Scientist: This site on a gamma carbonic anhydrase family protein mixes greasy methionines and aromatic rings with exposed backbone and charged groups. How does a minibinder cover the greasy parts while satisfying the polar ones?

The target is MPLIRSYKDKHPVIDPSAFIAENAMIAGDVVIGPDSNIWYNVAMRGDVNNIIIGARTNIQDGTVIHVSSFGHNTVIGDDVTVGHMALLHACTIGNGGFVGMQACLMDGVVVEPEAMVAAGSLVTPGKVIPSRQLWGGRPARFMRELTEDDIKHMQWSSSHYVRMAKEYK

The starting binder is GGGDEEENARLLAEWSAYALREHAELVAELERDRAARAAAGDDDEEALFKYDMERRIELDFRMDEEFHEFYERNIAR

Modelled complex:
């Protein structure tokens, strides 16, 4: 059973259609929208600020999500893919965004809708990744515009995870 | 039942370990390539950056595709 617990007077609000893996930890002021799927060993803690996750978003194995007390919550939109072992700290990811495996997004980072962060990248505080751009590296910087085929894969990724999670449940 | 859930969790942990090994192997390969190019005097940093990033987006997308196949084969009925 996943560990779903309160922090003070805030308890996670999780849409009944969402998939939550049995060893995930979700604490405090966390909202998870419909058909979103939270995979194994994911930890998220909405204690000193809140975490919002939209619809049809996948948070893959081992990803850690936290917040900042004096600035930024974490907001993850609809149809987002967050790869294995990512670190999301007080950042915003727009609808259809894609965060590659083992990427680290720091305080105040904004991944605009349909933007992508490549595997293993470090996006330093306050950076904004514009829509339909691919950024990467440590520190992350603009690499190129995403192609229509890239965007199609990113859309496929989120819908594919929704289907798998429904079959898993 | 419950045994299937435990086995599925184990299989998915093995998948995650595989995906992380693939990422670690790519990183090591890219580091070796950069070291070899530096030794040869190849210093076009922008080209190297673009090559590295194309390899990383390719990894991200390949892992998605391979996971779908793994899932269908091992988890789905």
């Amino acid at each position: 059973m996943p560990l779903i617990r309160s922090y003070k007077d805030k308890h996670p609000v999780i849409d009944p259609s969402a998939f939550i893996a049995e060893n995930a930890m979700i604490a405090g002021d966390v909202v998870i929208g419909p058909d979103s799927n939270i995979w194994y060993n994911v930890a998220m803690r909405g204690d000193v600020n809140n975490i919002i996750i939209g619809a049809r978003t996948n948070i893959q194995d081992g990803t850690v999500i936290h917040v900042s007390s004096f600035g930024h919550n974490t907001v993850i939109g609809d149809d987002v893919t967050v790869g294995h072992m990512a670190l999301l700290h007080a950042c915003t990811i727009g609808n259809g965004g894609f965060v590659g495996m083992q990427a680290c997004l720091m305080d105040g980072v904004v991944v605009e809708p349909e933007a992508m962060v490549a595997a293993g990248s470090l996006v330093t505080p306050g950076k904004v990744i514009p829509s339909r751009q691919l950024w990467g590296g440590r520190p992350a910087r603009f690499m190129r515009e995403l192609t229509e085929d890239d965007i199609k894969h990113m859309q496929w990724s989120s819908s594919h995870y929704v289907r798998m999670a429904k079959e898993y449940k | 039942g419950g045994g299937d859930e435990e086995e599925n969790a184990r299989l998915l942990a093995e998948w995650s370990a595989y995906a992380l090994r693939e990422h670690a192997e790519l990183v090591a390969e890219l580091e070796r390539d950069r070291a070899a190019r530096a030794a040869a005097g190849d210093d076009d940093e922008e080209a190297l950056f673009k090559y590295d990033m194309e390899r990383r987006i390719e990894l991200d997308f390949r892992m998605d595709e391979e996971f779908h196949e793994f899932y269908e084969r091992n988890i789905a009925r």

Colleague: It lays two helices across the site, the second making most of the contact. All structures and binding effects here are computed, not measured.

Scientist: The first step changes the binder with E5I, A9K and D64A. E5 grazes target E22 and Y168, A9 rests on target Y40, and D64 hydrogen-bonds to target H153 and S157. What happens?

Colleague: The variant is predicted to bind more weakly, so the start remains the working design. I5 skims target E22 and K9 forms a salt bridge with it, but A64 only brushes target W156 and S157. Losing the hydrogen bonds may outweigh the new bridge, though the changes aren't separated.

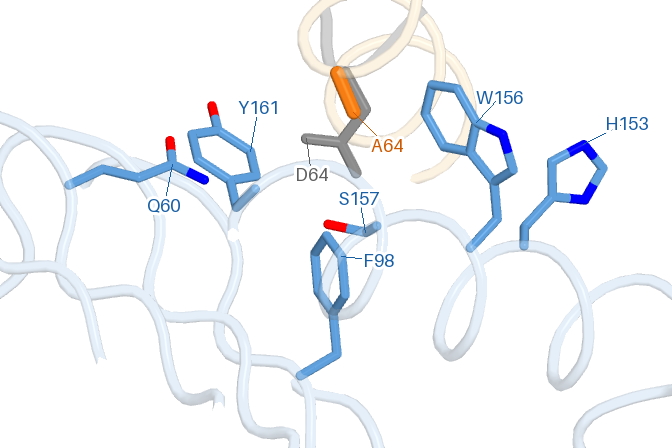
D64A near target H153 and S157, with the old side chain gray, the new one orange and target residues blue. Each close-up shows one of several predicted models, with close polar atoms joined by dashes; the text follows the consensus of the predictions, so the two can differ.

Scientist: What about M53V, D64F and H68F? M53 lies on target G136, G137 and M143, D64 has those hydrogen bonds, and H68 touches target W156 and hydrogen-bonds to H160.

Colleague: Predicted binding is tighter, and all three are kept. V53 meets target L134, G136 and M143, F64 covers W156 and S157, and F68 spans W156, H160, Y161 and M164. Added nonpolar contact plausibly helps, but no single change can take the credit.

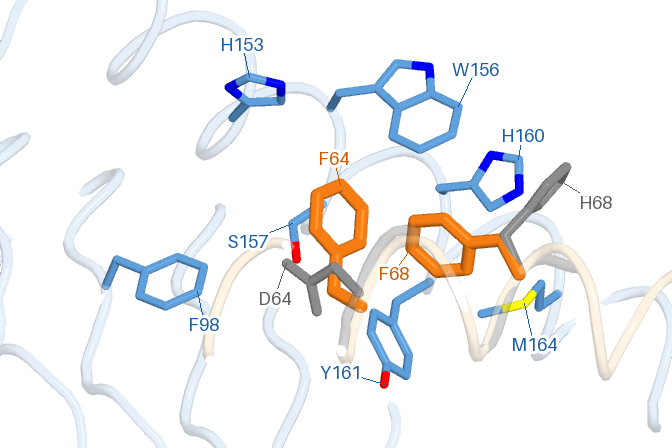
D64F and H68F beside target W156, S157, H160, Y161 and M164.

Scientist: Next come W15H and V53M. W15 grazes target H84, and V53 sits against target L134, G136 and M143.

Colleague: This pair is predicted to bind much more weakly and is dropped. The binder has no reliable placement, so contacts can't tell us which change is responsible.

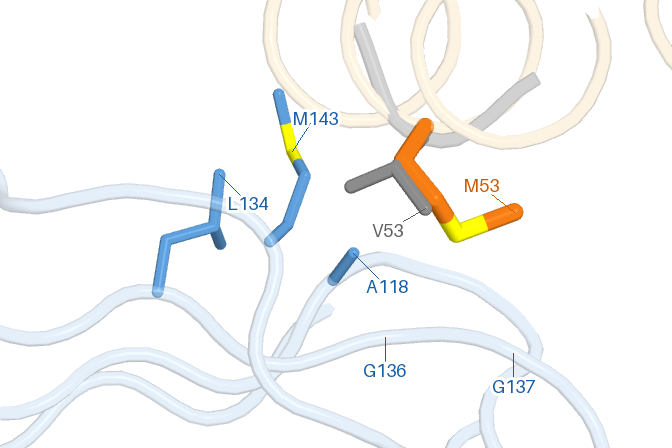
V53M near target L134, G136 and M143.

Scientist: And I57W alone? I57 nestles against target M116, A118 and L134.

Colleague: The prediction is for far weaker binding, so isoleucine stays. W57 still meets target M116 and L134, but trades A118 for D150, while binder F68 loses target Y161. The indole is probably too bulky for this spot.

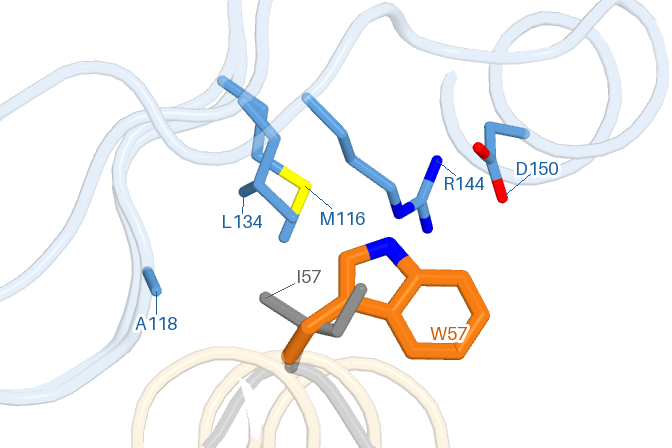
I57W among target M116, A118, L134 and D150.

Scientist: F61 touches target F98, M116, D150, H153 and M154. What does F61E do?

Colleague: It is predicted to bind much more weakly, with no dependable docking, and is discarded. The likely cause is that a carboxylate replaces a ring in largely nonpolar surroundings, close to the target's negative D150.

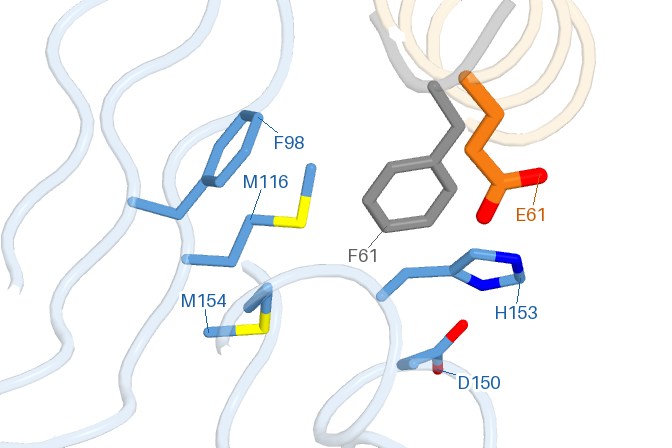
F61E laid onto the earlier design's pose, with target F98, M116, D150, H153 and M154.

Scientist: How about I57L, where isoleucine contacts target M116, A118 and L134?

Colleague: Leucine is predicted to bind more tightly and joins the working design. It keeps target M116 and L134 but loses A118, and binder R77 gains a salt bridge to target E167. The local contacts don't explain the gain, although leucine generally suits a helix better than isoleucine does.

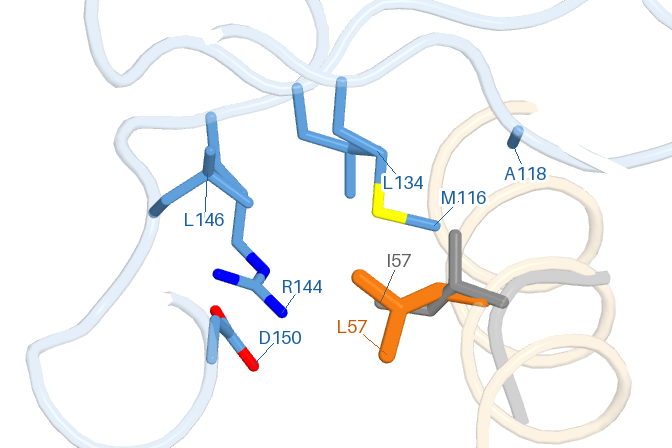
I57L beside target M116, A118 and L134.

Scientist: Now E5K and W15F. E5 only brushes target Y168, as W15 does target H84.

Colleague: Together they are predicted to bind more tightly, and both carry forward. K5 still just skims target Y168, and F15 has no lasting partner. Binder H23 gains contact with target A119, while the R77 bridge disappears. These contacts offer no clear explanation.

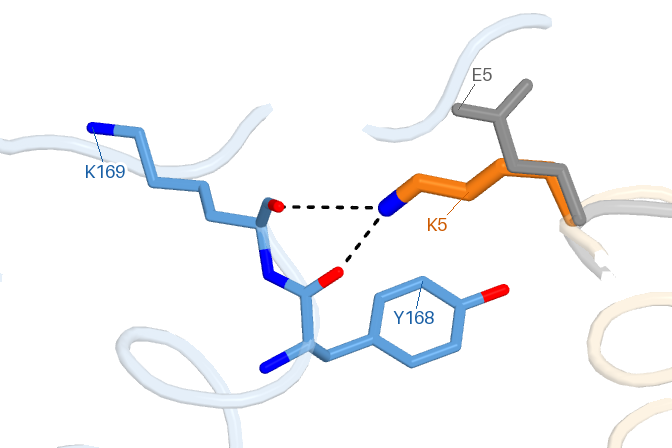
E5K near target Y168 and K169.

Scientist: Take V53L, L57F and F67T. V53 touches target L134, G136 and M143, L57 touches target M116 and L134, and F67 lies on target Y161 and M164.

Colleague: Predicted binding becomes much weaker, the placement is uncertain, and none is retained. Larger side chains at 53 and 57 may crowd the interface, or threonine may leave the patch under F67 uncovered.

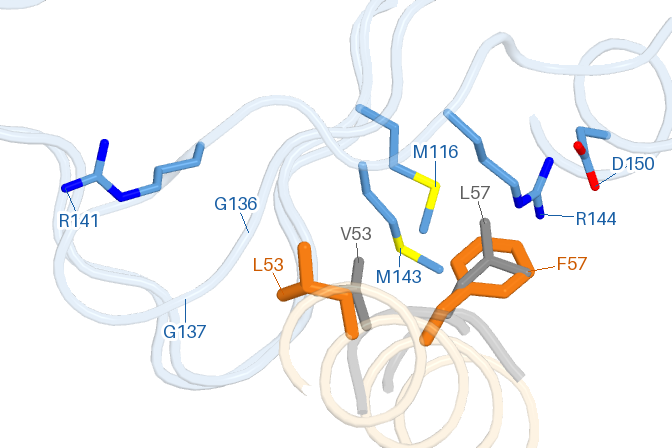
V53L and L57F near target M116, G136 and M143.

Scientist: What of L12I, D60Y and E65L? L12 contacts target Y40 and Y168. D60 fits against target F98, G100, M116 and A119, hydrogen-bonding to the backbone of M101 and A119. E65 touches target W156 and hydrogen-bonds to H153.

Colleague: That combination is predicted to bind far more weakly and is set aside. No trustworthy arrangement emerges. I suspect D60Y, since tyrosine could hardly reproduce those backbone bonds in the same space, but it isn't isolated.

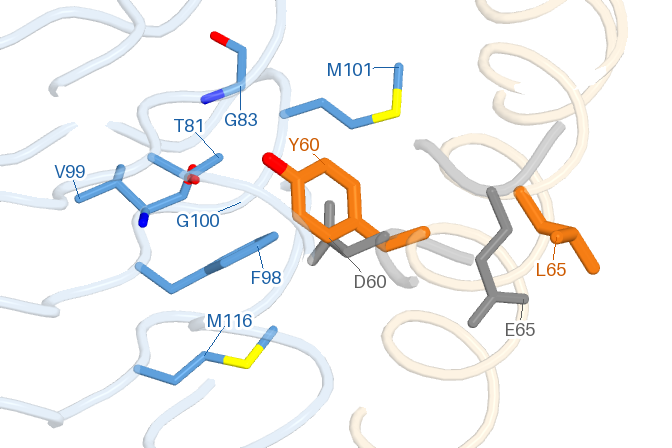
D60Y and E65L laid onto the earlier design's pose, with target F98, G100, M101 and M116.

Scientist: Then V53T, F68M and Y71L? V53 meets target L134, G136 and M143. F68 now touches target W156, H160, R163 and M164. Y71 lies against target M164 and Y168 and hydrogen-bonds to their backbone.

Colleague: Much weaker binding is predicted, so the working design stands. T53 loses target G136, M68 loses W156 and R163 while picking up Y161, and L71 keeps its neighbors without the hydrogen bonds. Removing two rings and adding a hydroxyl at a greasy spot could each contribute.

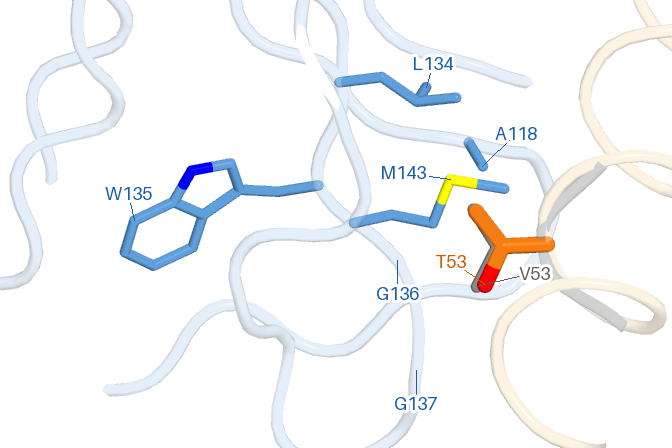
V53T beside target L134, G136 and M143.

Scientist: Consider L12F, D33E and F64D. L12 touches target Y40 and Y168, D33 has no regular partner, and F64 covers target W156, S157 and Y161.

Colleague: This set is predicted to bind more tightly, and it becomes the working design. F12 adds target W39 to the two tyrosines, D64 restores the hydrogen bonds to target H153 and S157, and E33 stays unengaged. The aromatic cluster and those bonds are both plausible contributors. Improved designs have now carried either residue at 64, so we can't rank the two.

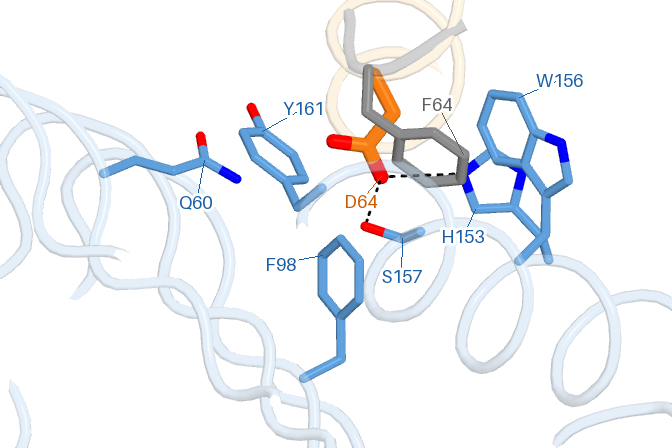
F64D near target H153, W156, S157 and Y161.

Scientist: Next are H23V, R56M and L57Y. H23 touches target M101 and hydrogen-bonds to Q102, R56 hydrogen-bonds to the backbone of target A119, and L57 rests on target M116 and L134.

Colleague: The variant is predicted to bind much more weakly and goes no further. V23 and M56 keep their neighbors but lose the hydrogen bonds. Y57 gains one to target D150, which apparently can't compensate. Every design with a ring at 57 has fared badly, suggesting limited room.

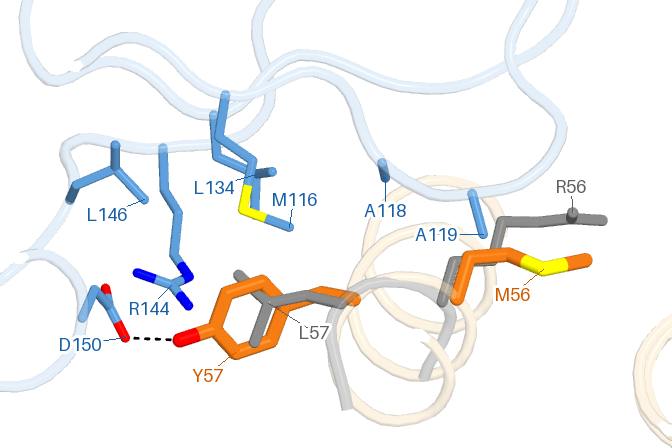
L57Y and R56M near target M116, A119, L134 and D150.

Scientist: E46 forms a salt bridge with target R141. Does E46K matter?

Colleague: Predicted binding is about the same, and E46 stays. K46 finds no consistent partner. The bridge probably contributes little, as is common where water competes for charges.

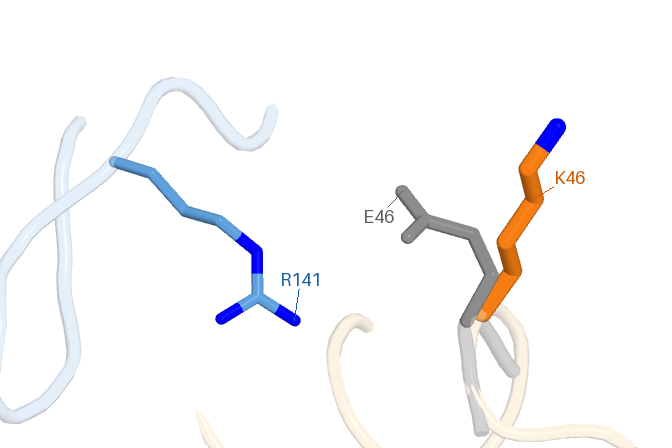
E46K with target R141.

Scientist: And E65D, where glutamate lies against target H153 and W156?

Colleague: It is predicted to bind about as tightly, so it isn't adopted. The shorter D65 only grazes both residues, which suggests that close contact here is dispensable.

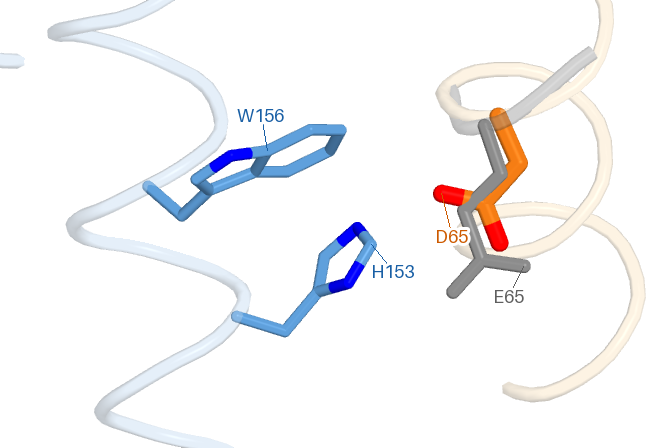
E65D beside target H153 and W156.

Scientist: What about E72D? E72 pairs with target R163 but also sits near the like-charged E167.

Colleague: Predicted binding is essentially unchanged, and E72 remains. D72 engages neither residue, so losing an attraction and a repulsion together may roughly cancel.

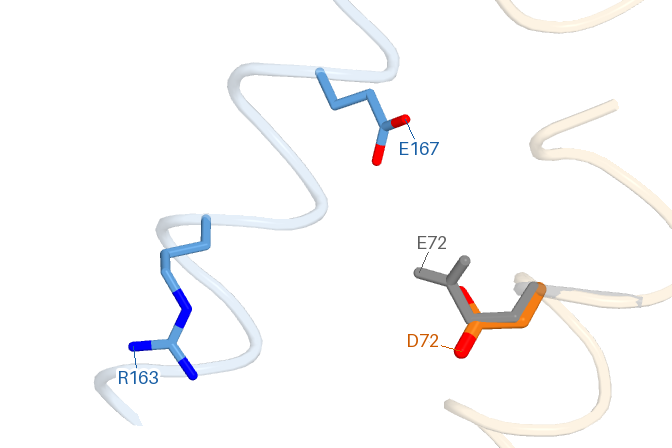
E72D near target R163 and E167.

Scientist: Now N8V with V53M. N8 touches target Y168, and V53 touches target L134, G136 and M143.

Colleague: The pair is predicted to bind more weakly and is left out. V8 keeps target Y168, while M53 trades L134 for G137. Both returns to methionine accompany weaker predictions, hinting that compact valine fits better, though neither came alone.

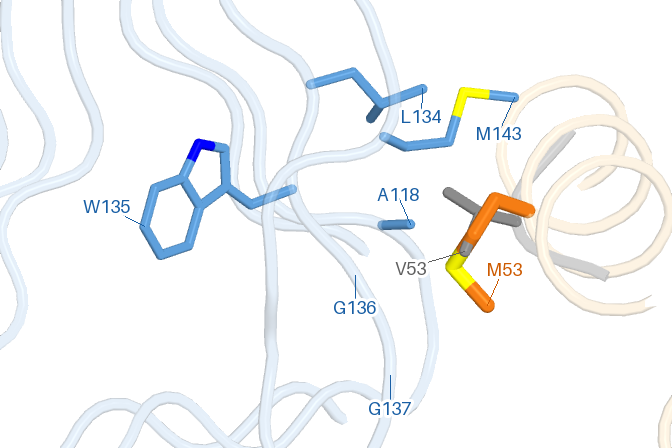
V53M among target L134, G136, G137 and M143.

Scientist: How do K5E and L57D fare? K5 now rests against target E22, and L57 against target M116 and L134.

Colleague: They are predicted to bind far more weakly, and neither is kept. The binder docks differently, with E5 unengaged and D57 just brushing target R141. A charge probably suits the greasy patch at 57 poorly, and E5 may also be repelled by target E22.

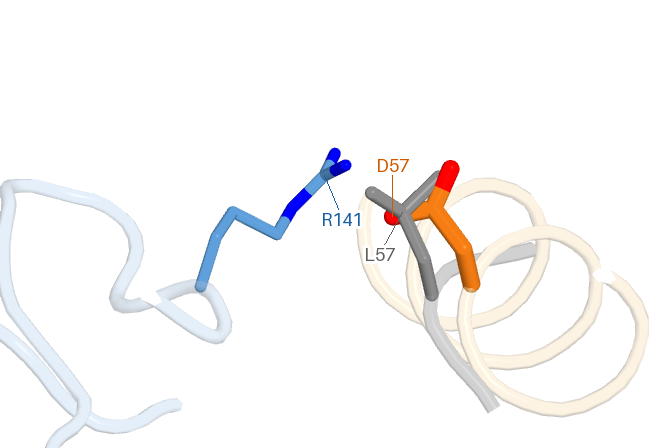
L57D near target R141, with the old binder laid onto the new pose.

Scientist: Which design is best overall?

Colleague: The working design, carrying E5K, L12F, W15F, D33E, M53V, I57L and H68F. It is predicted to bind much more tightly than the start, with a confidently modelled interface.

Its sequence is GGGDKEENARLFAEFSAYALREHAELVAELERERAARAAAGDDDEEALFKYDVERRLELDFRMDEEFFEFYERNIAR

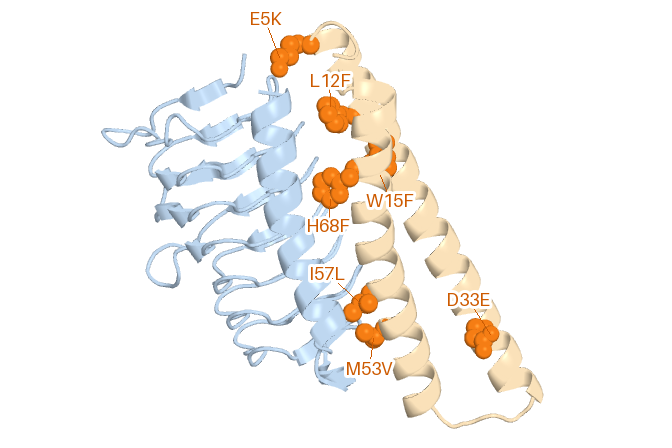
The final complex, with the target pale blue, the binder pale orange and side chains that differ from the start as orange spheres.

Scientist: So what does this target want from a binder?

Colleague: The predictions favor a closely fitted nonpolar core. The clearest evidence, from single changes, is for F61 against target F98, M116 and M154, and L57 against target M116 and L134. Grouped changes more tentatively support a compact V53, and rings at binder 12, 67, 68 and 71 facing target W39, Y40, W156, Y161, M164 and Y168.

They also favor keeping the polar anchors: binder D60 and R56 on the target's backbone, and H23 on target Q102, though none was changed alone. Position 64 accommodates a hydrogen-bonding aspartate or a phenylalanine, and the acidic residues at 46, 65 and 72 seem to leave some freedom. The predictions argue against rings at 57, negative charge at 57 or 61, and giving up backbone hydrogen bonds for nonpolar contact.